Mutating a nanobody against a MoaB/Mog domain-containing protein

The target is a MoaB/Mog domain-containing protein, and the binder is a nanobody, a single antibody domain.

Target sequence: MKTEIICVGTELLVGDIVNTNAQYISAKLTNIGIDLYYQTTVGDNYGRLMECLENAFKRVDLVITTGGLGPTVDDITKEVVADYFGEELEVIERYYDLIVKKYNERGFGEVASGGRKEASILKNSELLDNEVGLAPGFFYEKDNKKIIVLPGPPREMTWMVDNQVLPLLKKYSNDILLMKTLEIKGVPEGKIDDRLKDYFEMSNPTVAPYAKEGCVHVRIAMKGDRGSTDYLIAEIDKIVNEIIKIYPQAEEIKEE

Starting nanobody: QLQLVESGGGLVQAGGSMRLSCAASGTIDDYIMGWHRQAPGKQRELVARIVITVTQYDDSVKGRFTISRDNTKNTVYLQMNSLKVEDTAVYYCAAKLLRGRAGLNPPTYWGQGTQVTVSS

Residues are numbered sequentially along each chain, with no antibody scheme. The site on the target includes helical residues such as Tyr46, Met50, Glu54, Glu79, Asp83, Tyr84 and Lys117, along with Glu88 in a loop and Leu89 in a strand. All structures and binding effects here come from computation, not experiment.

Each candidate carries one or more nanobody mutations and is compared with the parent sequence, meaning the best design so far.

Problem: Does the Arg99Tyr candidate bind the target better or worse than the starting nanobody?

Solution: Worse; predicted binding drops. In CDR3, Arg99 rests against target Glu79. Tyrosine keeps that contact, reaches target Ala82 and Leu89 and adds hydrogen bonds, while binder Leu104 loses touch with target Lys117. Giving up a positive charge beside an acidic surface may outweigh the new contacts.

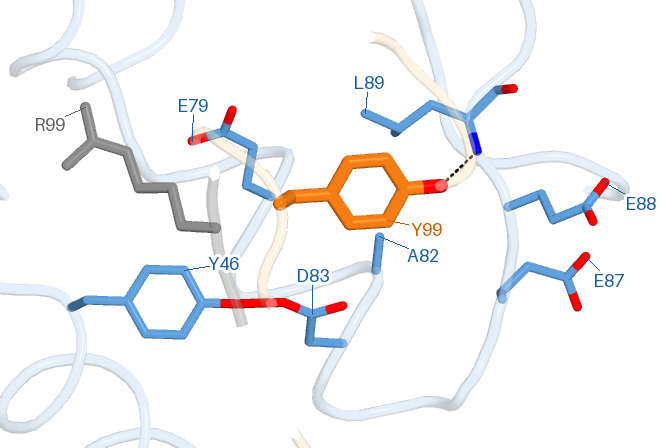
Arg99Tyr near target Glu79, Asp83 and Leu89, with the old side chain gray, the new one orange and target residues blue. Dashes in these pictures mark polar contacts in a single prediction; only those that persist from model to model count as bonds in the text.

Problem: Does Leu104Ile damage the interface?

Solution: No, binding is expected to hold. Either side chain at this CDR3 position lies against target Leu89 and Lys117, so the patch seems to accept both hydrophobic shapes. The parent sequence keeps leucine.

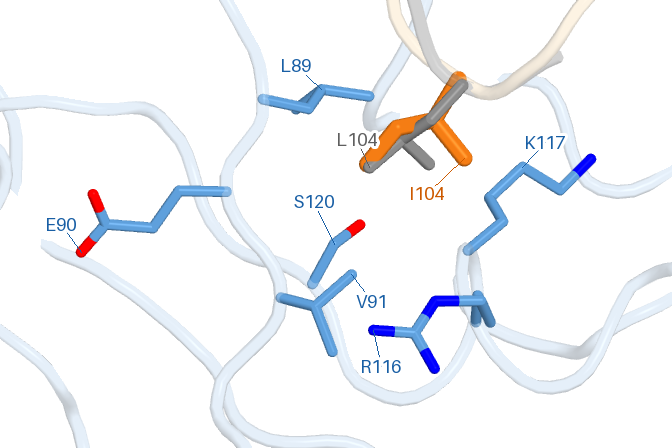
Leu104Ile with target Leu89, Lys117 and their neighbors.

Problem: After Asn105Asp, does binding go down?

Solution: Yes, it goes down in the model. Asn105 in CDR3 touches target Glu88 and hydrogen-bonds to the backbone of target Leu89. Aspartate loses that bond and puts a negative charge near Glu88, where repulsion probably adds to the cost.

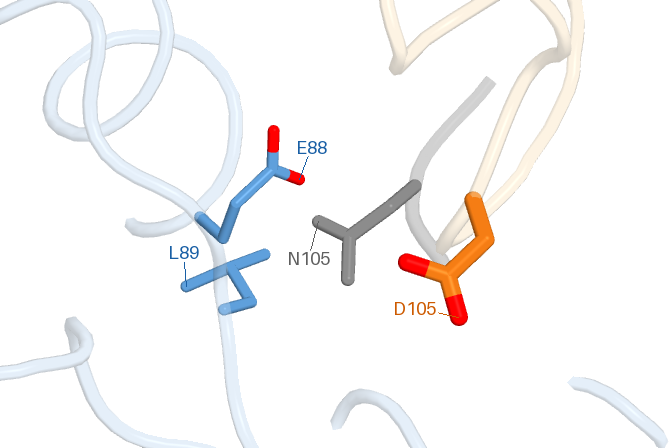
Asn105Asp beside target Glu88 and Leu89.

Problem: Can the Arg49Thr candidate out-bind the parent sequence?

Solution: No, it is predicted to fall short. Arg49 in CDR2 hydrogen-bonds to the target backbone at Asp83 and Tyr84. Threonine, presumably too short to span the gap, makes no lasting contact, and new packing between binder Gln56 and target Tyr84 does not compensate.

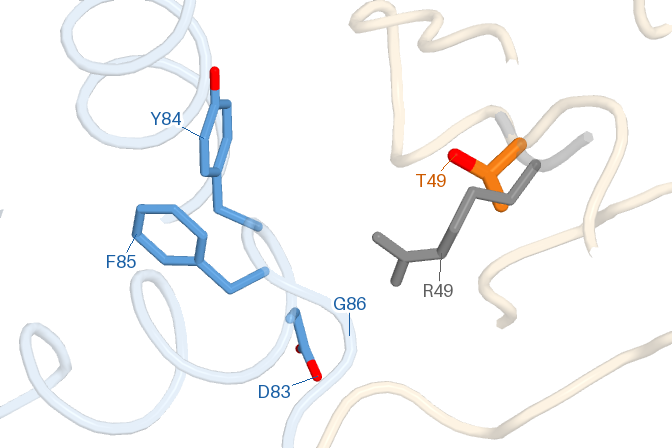
Arg49Thr with the target stretch from Asp83 to Gly86.

Problem: How would Leu98Arg change the interaction with the target?

Solution: It would strengthen it, according to the prediction. Both residues at this CDR3 position lean on target Tyr46. Nearby, binder Val51 now reaches Tyr46 too, and binder Arg99 gains a backbone hydrogen bond to target Asp83. Arginine's long stem may preserve the packing while its charge suits the acidic surroundings. The mutation is carried forward.

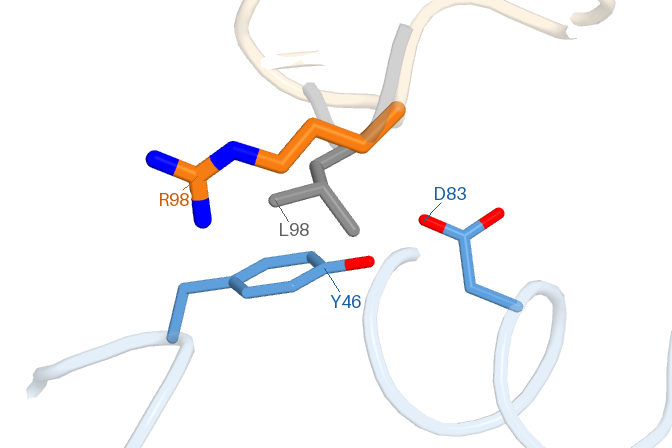
Leu98Arg near target Tyr46 and Asp83.

Problem: Is the Ile32Tyr candidate a better or worse binder than the parent sequence?

Solution: Far worse; computed binding drops sharply. Ile32 in CDR1 sits against target Asp83, but with tyrosine the nanobody cannot be placed reliably on the target. The ring may be too bulky, though there are no dependable contacts to confirm this.

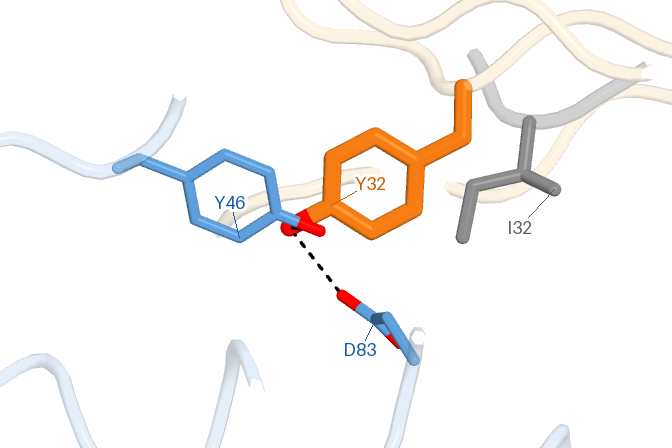
Ile32Tyr with target Tyr46 and Asp83.

Problem: Is Lys96Arg harmful to the interface?

Solution: No, it is predicted to benefit binding. Lys96 in CDR3 has no stable partner on the target, whereas arginine forms a salt bridge with target Glu88, and binder Arg99 gains one there too. Since the charge is unchanged, arginine's reach and broader tip probably make the difference. Arg96 joins the parent sequence.

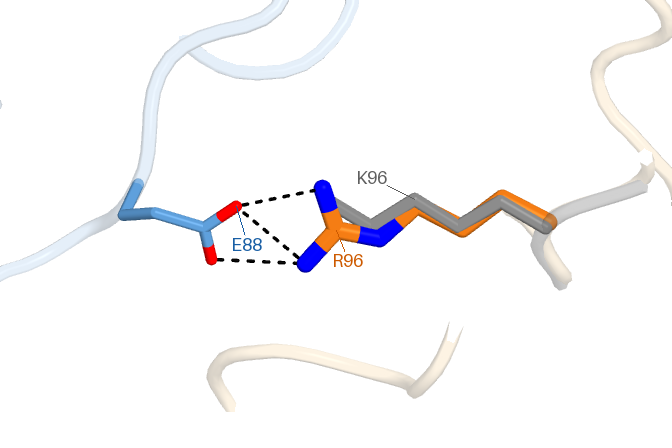
Lys96Arg beside target Glu88.

Problem: Does binding decline after Arg98Tyr?

Solution: Yes, modelled binding declines. Tyrosine still meets target Tyr46, but the backbone hydrogen bond between binder Arg99 and target Asp83 disappears. That loss may contribute, since the direct contact alone does not explain the result.

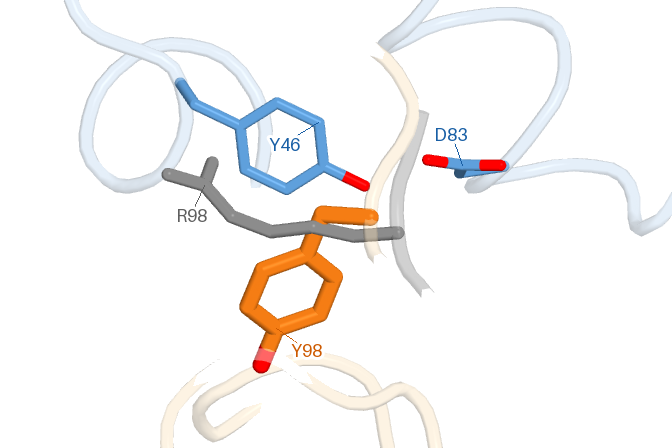
Arg98Tyr near target Tyr46 and Asp83.

Problem: Can a candidate with Val51Ala, Thr53Ser, Leu97Gln and Ala102Ser out-bind the parent sequence?

Solution: No, it falls far short in the prediction. In CDR2, Val51 fits against target Tyr46 and Met50, which alanine only grazes. Ser53 gains a hydrogen bond to target Glu54, and the two CDR3 positions make no consistent contact before or after. Lost hydrophobic packing is a plausible cause, but no mutation is tested alone.

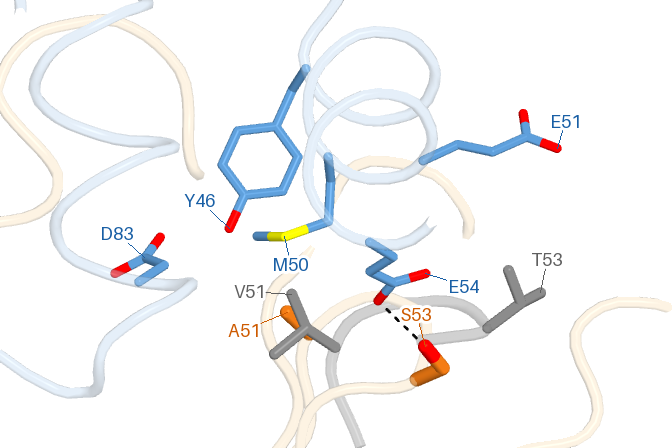
Val51Ala and Thr53Ser with target Tyr46, Met50, Glu51 and Glu54.

Problem: How would Arg49Asn, Ile52Leu, Val54His and Thr55Glu, all in CDR2, change the interaction?

Solution: They would greatly weaken it in the model. Asn49 loses the hydrogen bonds to the backbone of target Asp83 and Tyr84. His54 keeps target Glu54 but trades Met50 and Glu51 for Tyr84. Leu52 stays on target Tyr46, and Glu55 has no steady partner. The loss at position 49 echoes Arg49Thr, although the other mutations may share the blame.

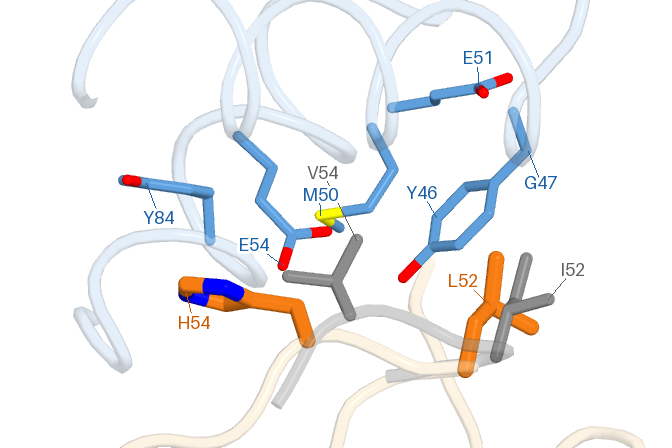
Val54His and Ile52Leu among target Tyr46, Met50, Glu54 and Tyr84.

Problem: Does the Asn105Ser candidate bind better or worse than the parent sequence?

Solution: Much worse; predicted binding drops steeply. Serine only brushes target Glu88, giving up asparagine's packing and its hydrogen bond to the backbone of target Leu89. Together with Asn105Asp, this suggests that the position needs a hydrogen-bond donor of sufficient length.

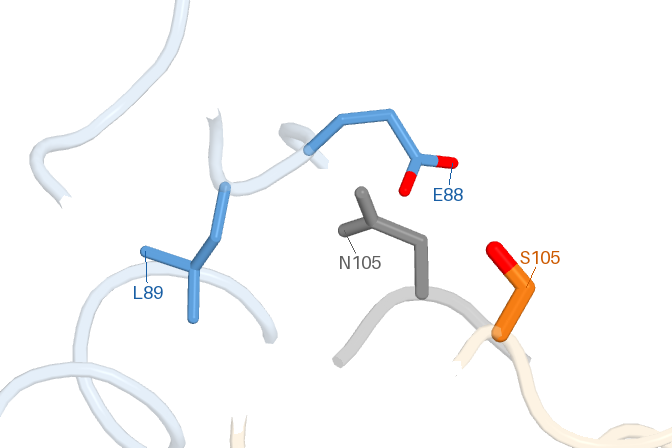
Asn105Ser beside target Glu88 and Leu89.

Problem: Do Val51Ile, Thr53Glu, Arg98Phe and Ala102Ser together damage the interface?

Solution: No, they are expected to benefit binding. Ile51 keeps the contacts with target Tyr46 and Met50, Phe98 stays against Tyr46, and neither Glu53 nor Ser102 engages the target steadily.

Elsewhere in CDR3, Arg101 gains packing against target Glu79 and a salt bridge with target Asp83, and Leu104 reaches target Ser120. In exchange, binder Arg96 loses its bridge to target Glu88, and binder Arg99 leaves target Glu79 and Ala82. This comparison cannot credit any one mutation, and all four are carried forward.

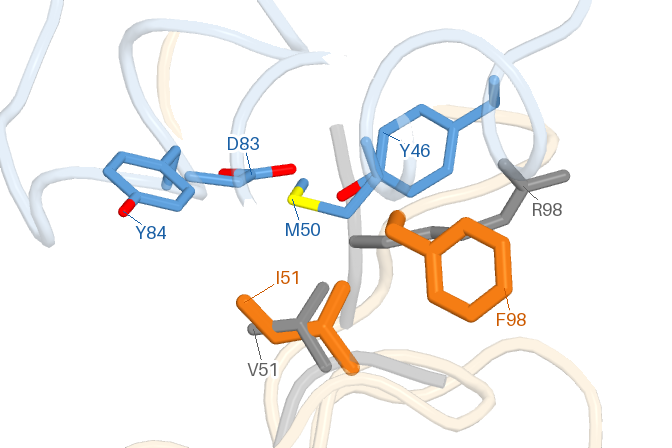
Val51Ile and Arg98Phe with target Tyr46, Met50, Asp83 and Tyr84.

Problem: After Thr55Gln, does binding go down?

Solution: No, computed binding stays level. Both side chains at this CDR2 position merely skim target Glu54, so little seems to be at stake. Threonine is retained.

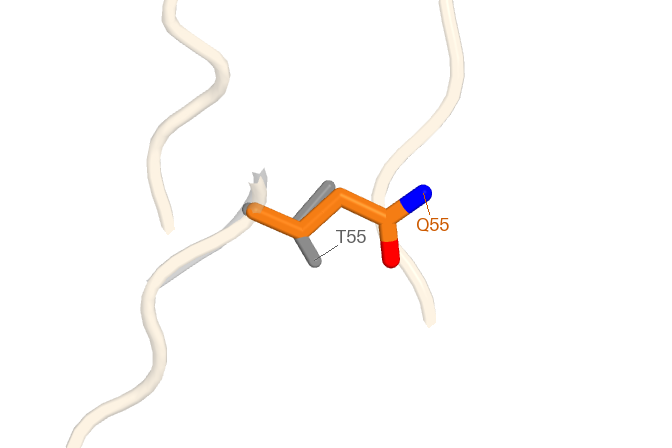
Thr55Gln, with no target residue near enough to be drawn.

Problem: Can a candidate combining Arg49His, Ile52Phe, Phe98Pro and Leu104His out-bind the parent sequence?

Solution: No, it is predicted to fall far short. His49 bonds to the target backbone at Tyr84 but no longer at Asp83, and His104 abandons the target patch of Leu89, Glu90, Lys117 and Ser120. Phe52 and Pro98 still touch target Tyr46. The nanobody shifts, gaining contacts through its Val54 and Thr55 while losing those of its Gln56 and Arg101. The damage is too widespread to assign to one mutation.

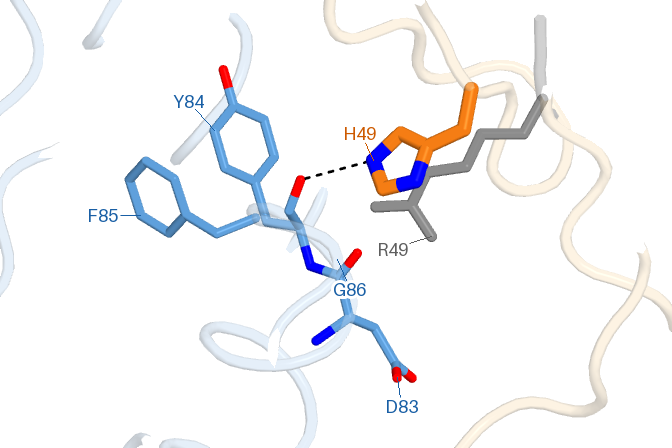
Arg49His with the target stretch from Asp83 to Gly86.

Problem: How would Phe98Arg change the interaction?

Solution: It is not expected to change its strength. Either residue rests on target Tyr46. With arginine, binder Arg96 and Arg99 recover their earlier contacts, while binder Arg101 and Leu104 give up their recent gains. The two arrangements seem about equally good, which suggests that the earlier improvement owes more to one or more of Val51Ile, Thr53Glu and Ala102Ser. Phe98 stays.

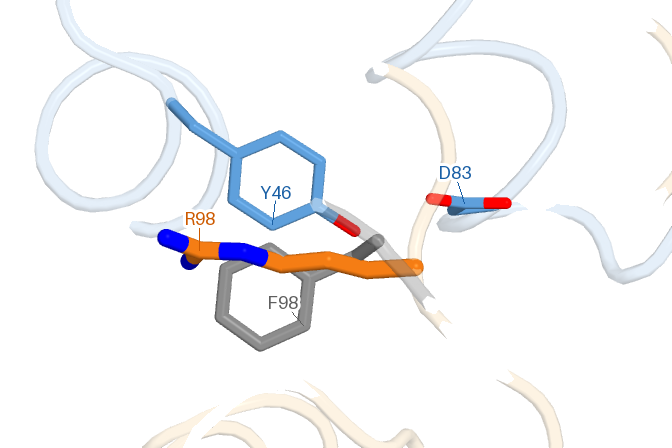
Phe98Arg near target Tyr46 and Asp83.

Problem: Is binding better or worse with Ile52Leu?

Solution: Neither; it is predicted to be about the same. Leucine covers target Tyr46 much as isoleucine does, so it was probably not the harmful part of the earlier CDR2 combination. The parent sequence keeps isoleucine.

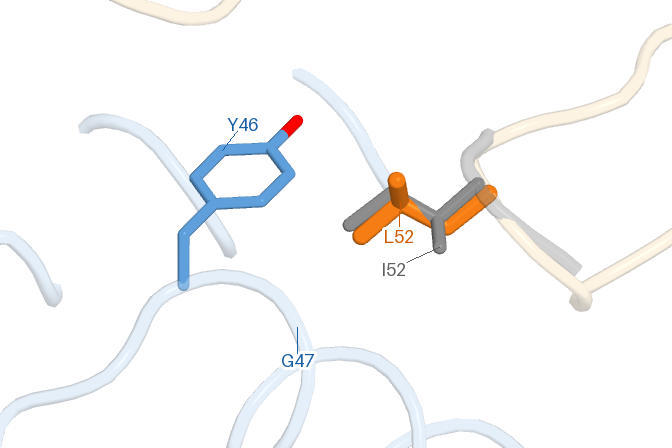
Ile52Leu beside target Tyr46 and Gly47.

Problem: Does the combination of Ile51Ala, Val54Asn, Arg101Lys and Asn105Asp damage the interface?

Solution: Yes, predicted binding suffers badly. No trustworthy bound arrangement emerges, so the new contacts are unknown. In the parent sequence these positions supply packing around target Met50, the salt bridge with target Asp83 and the bond to the backbone of target Leu89. Disturbing them together may remove too much support, and Asn105Asp is already unfavorable alone.

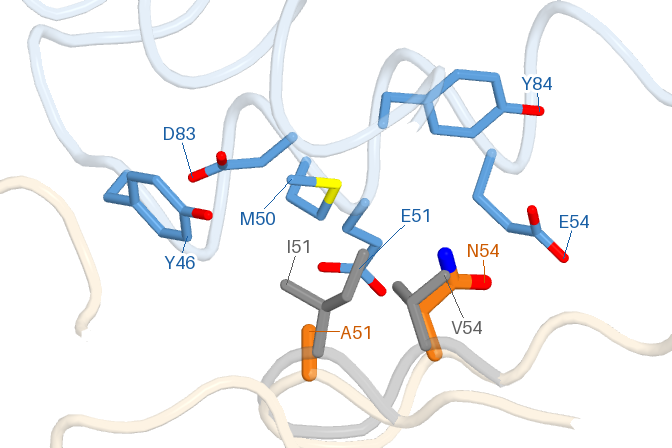
Val54Asn and Ile51Ala laid onto the parent's pose, with target Tyr46, Met50 and Glu54.

The best design overall is the candidate that introduces Val51Ile, Thr53Glu, Arg98Phe and Ala102Ser. It differs from the starting nanobody by Val51Ile, Thr53Glu, Lys96Arg, Leu98Phe and Ala102Ser, and is predicted to bind far better, with a confidently modelled interface.

Final nanobody: QLQLVESGGGLVQAGGSMRLSCAASGTIDDYIMGWHRQAPGKQRELVARIIIEVTQYDDSVKGRFTISRDNTKNTVYLQMNSLKVEDTAVYYCAARLFRGRSGLNPPTYWGQGTQVTVSS

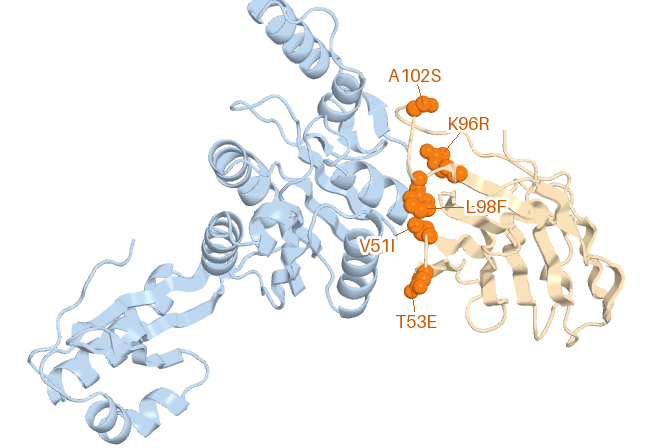
The final complex, with the target pale blue, the binder pale orange and side chains that differ from the start as orange spheres.

The predictions favor a binder that covers target Tyr46 and Met50 with medium-sized hydrophobic side chains: Ile51, isoleucine or leucine at 52, and Val54. Binder position 98 also meets Tyr46, where phenylalanine and arginine do about equally well, while leucine and tyrosine trail arginine. Binder Ile32 sits against target Asp83, and leucine or isoleucine at 104 suits target Leu89 and Lys117.

They also favor hydrogen bonds to the target backbone, from binder Arg49 to Asp83 and Tyr84, from binder Gln56 to Tyr84, and from binder Asn105 to Leu89. Arginines at CDR3 positions 96, 99 and 101 appear to complement the acidic surface, with Arg101 bridging to target Asp83 in the final design.

The changes to avoid, on these predictions, are shortening binder Arg49 or Asn105, placing an acid beside target Glu88, and putting tyrosine at binder position 32, 98 or 99. Alanine at 51, polar residues at 54 and histidine at 104 also look risky, though they appear only alongside other mutations.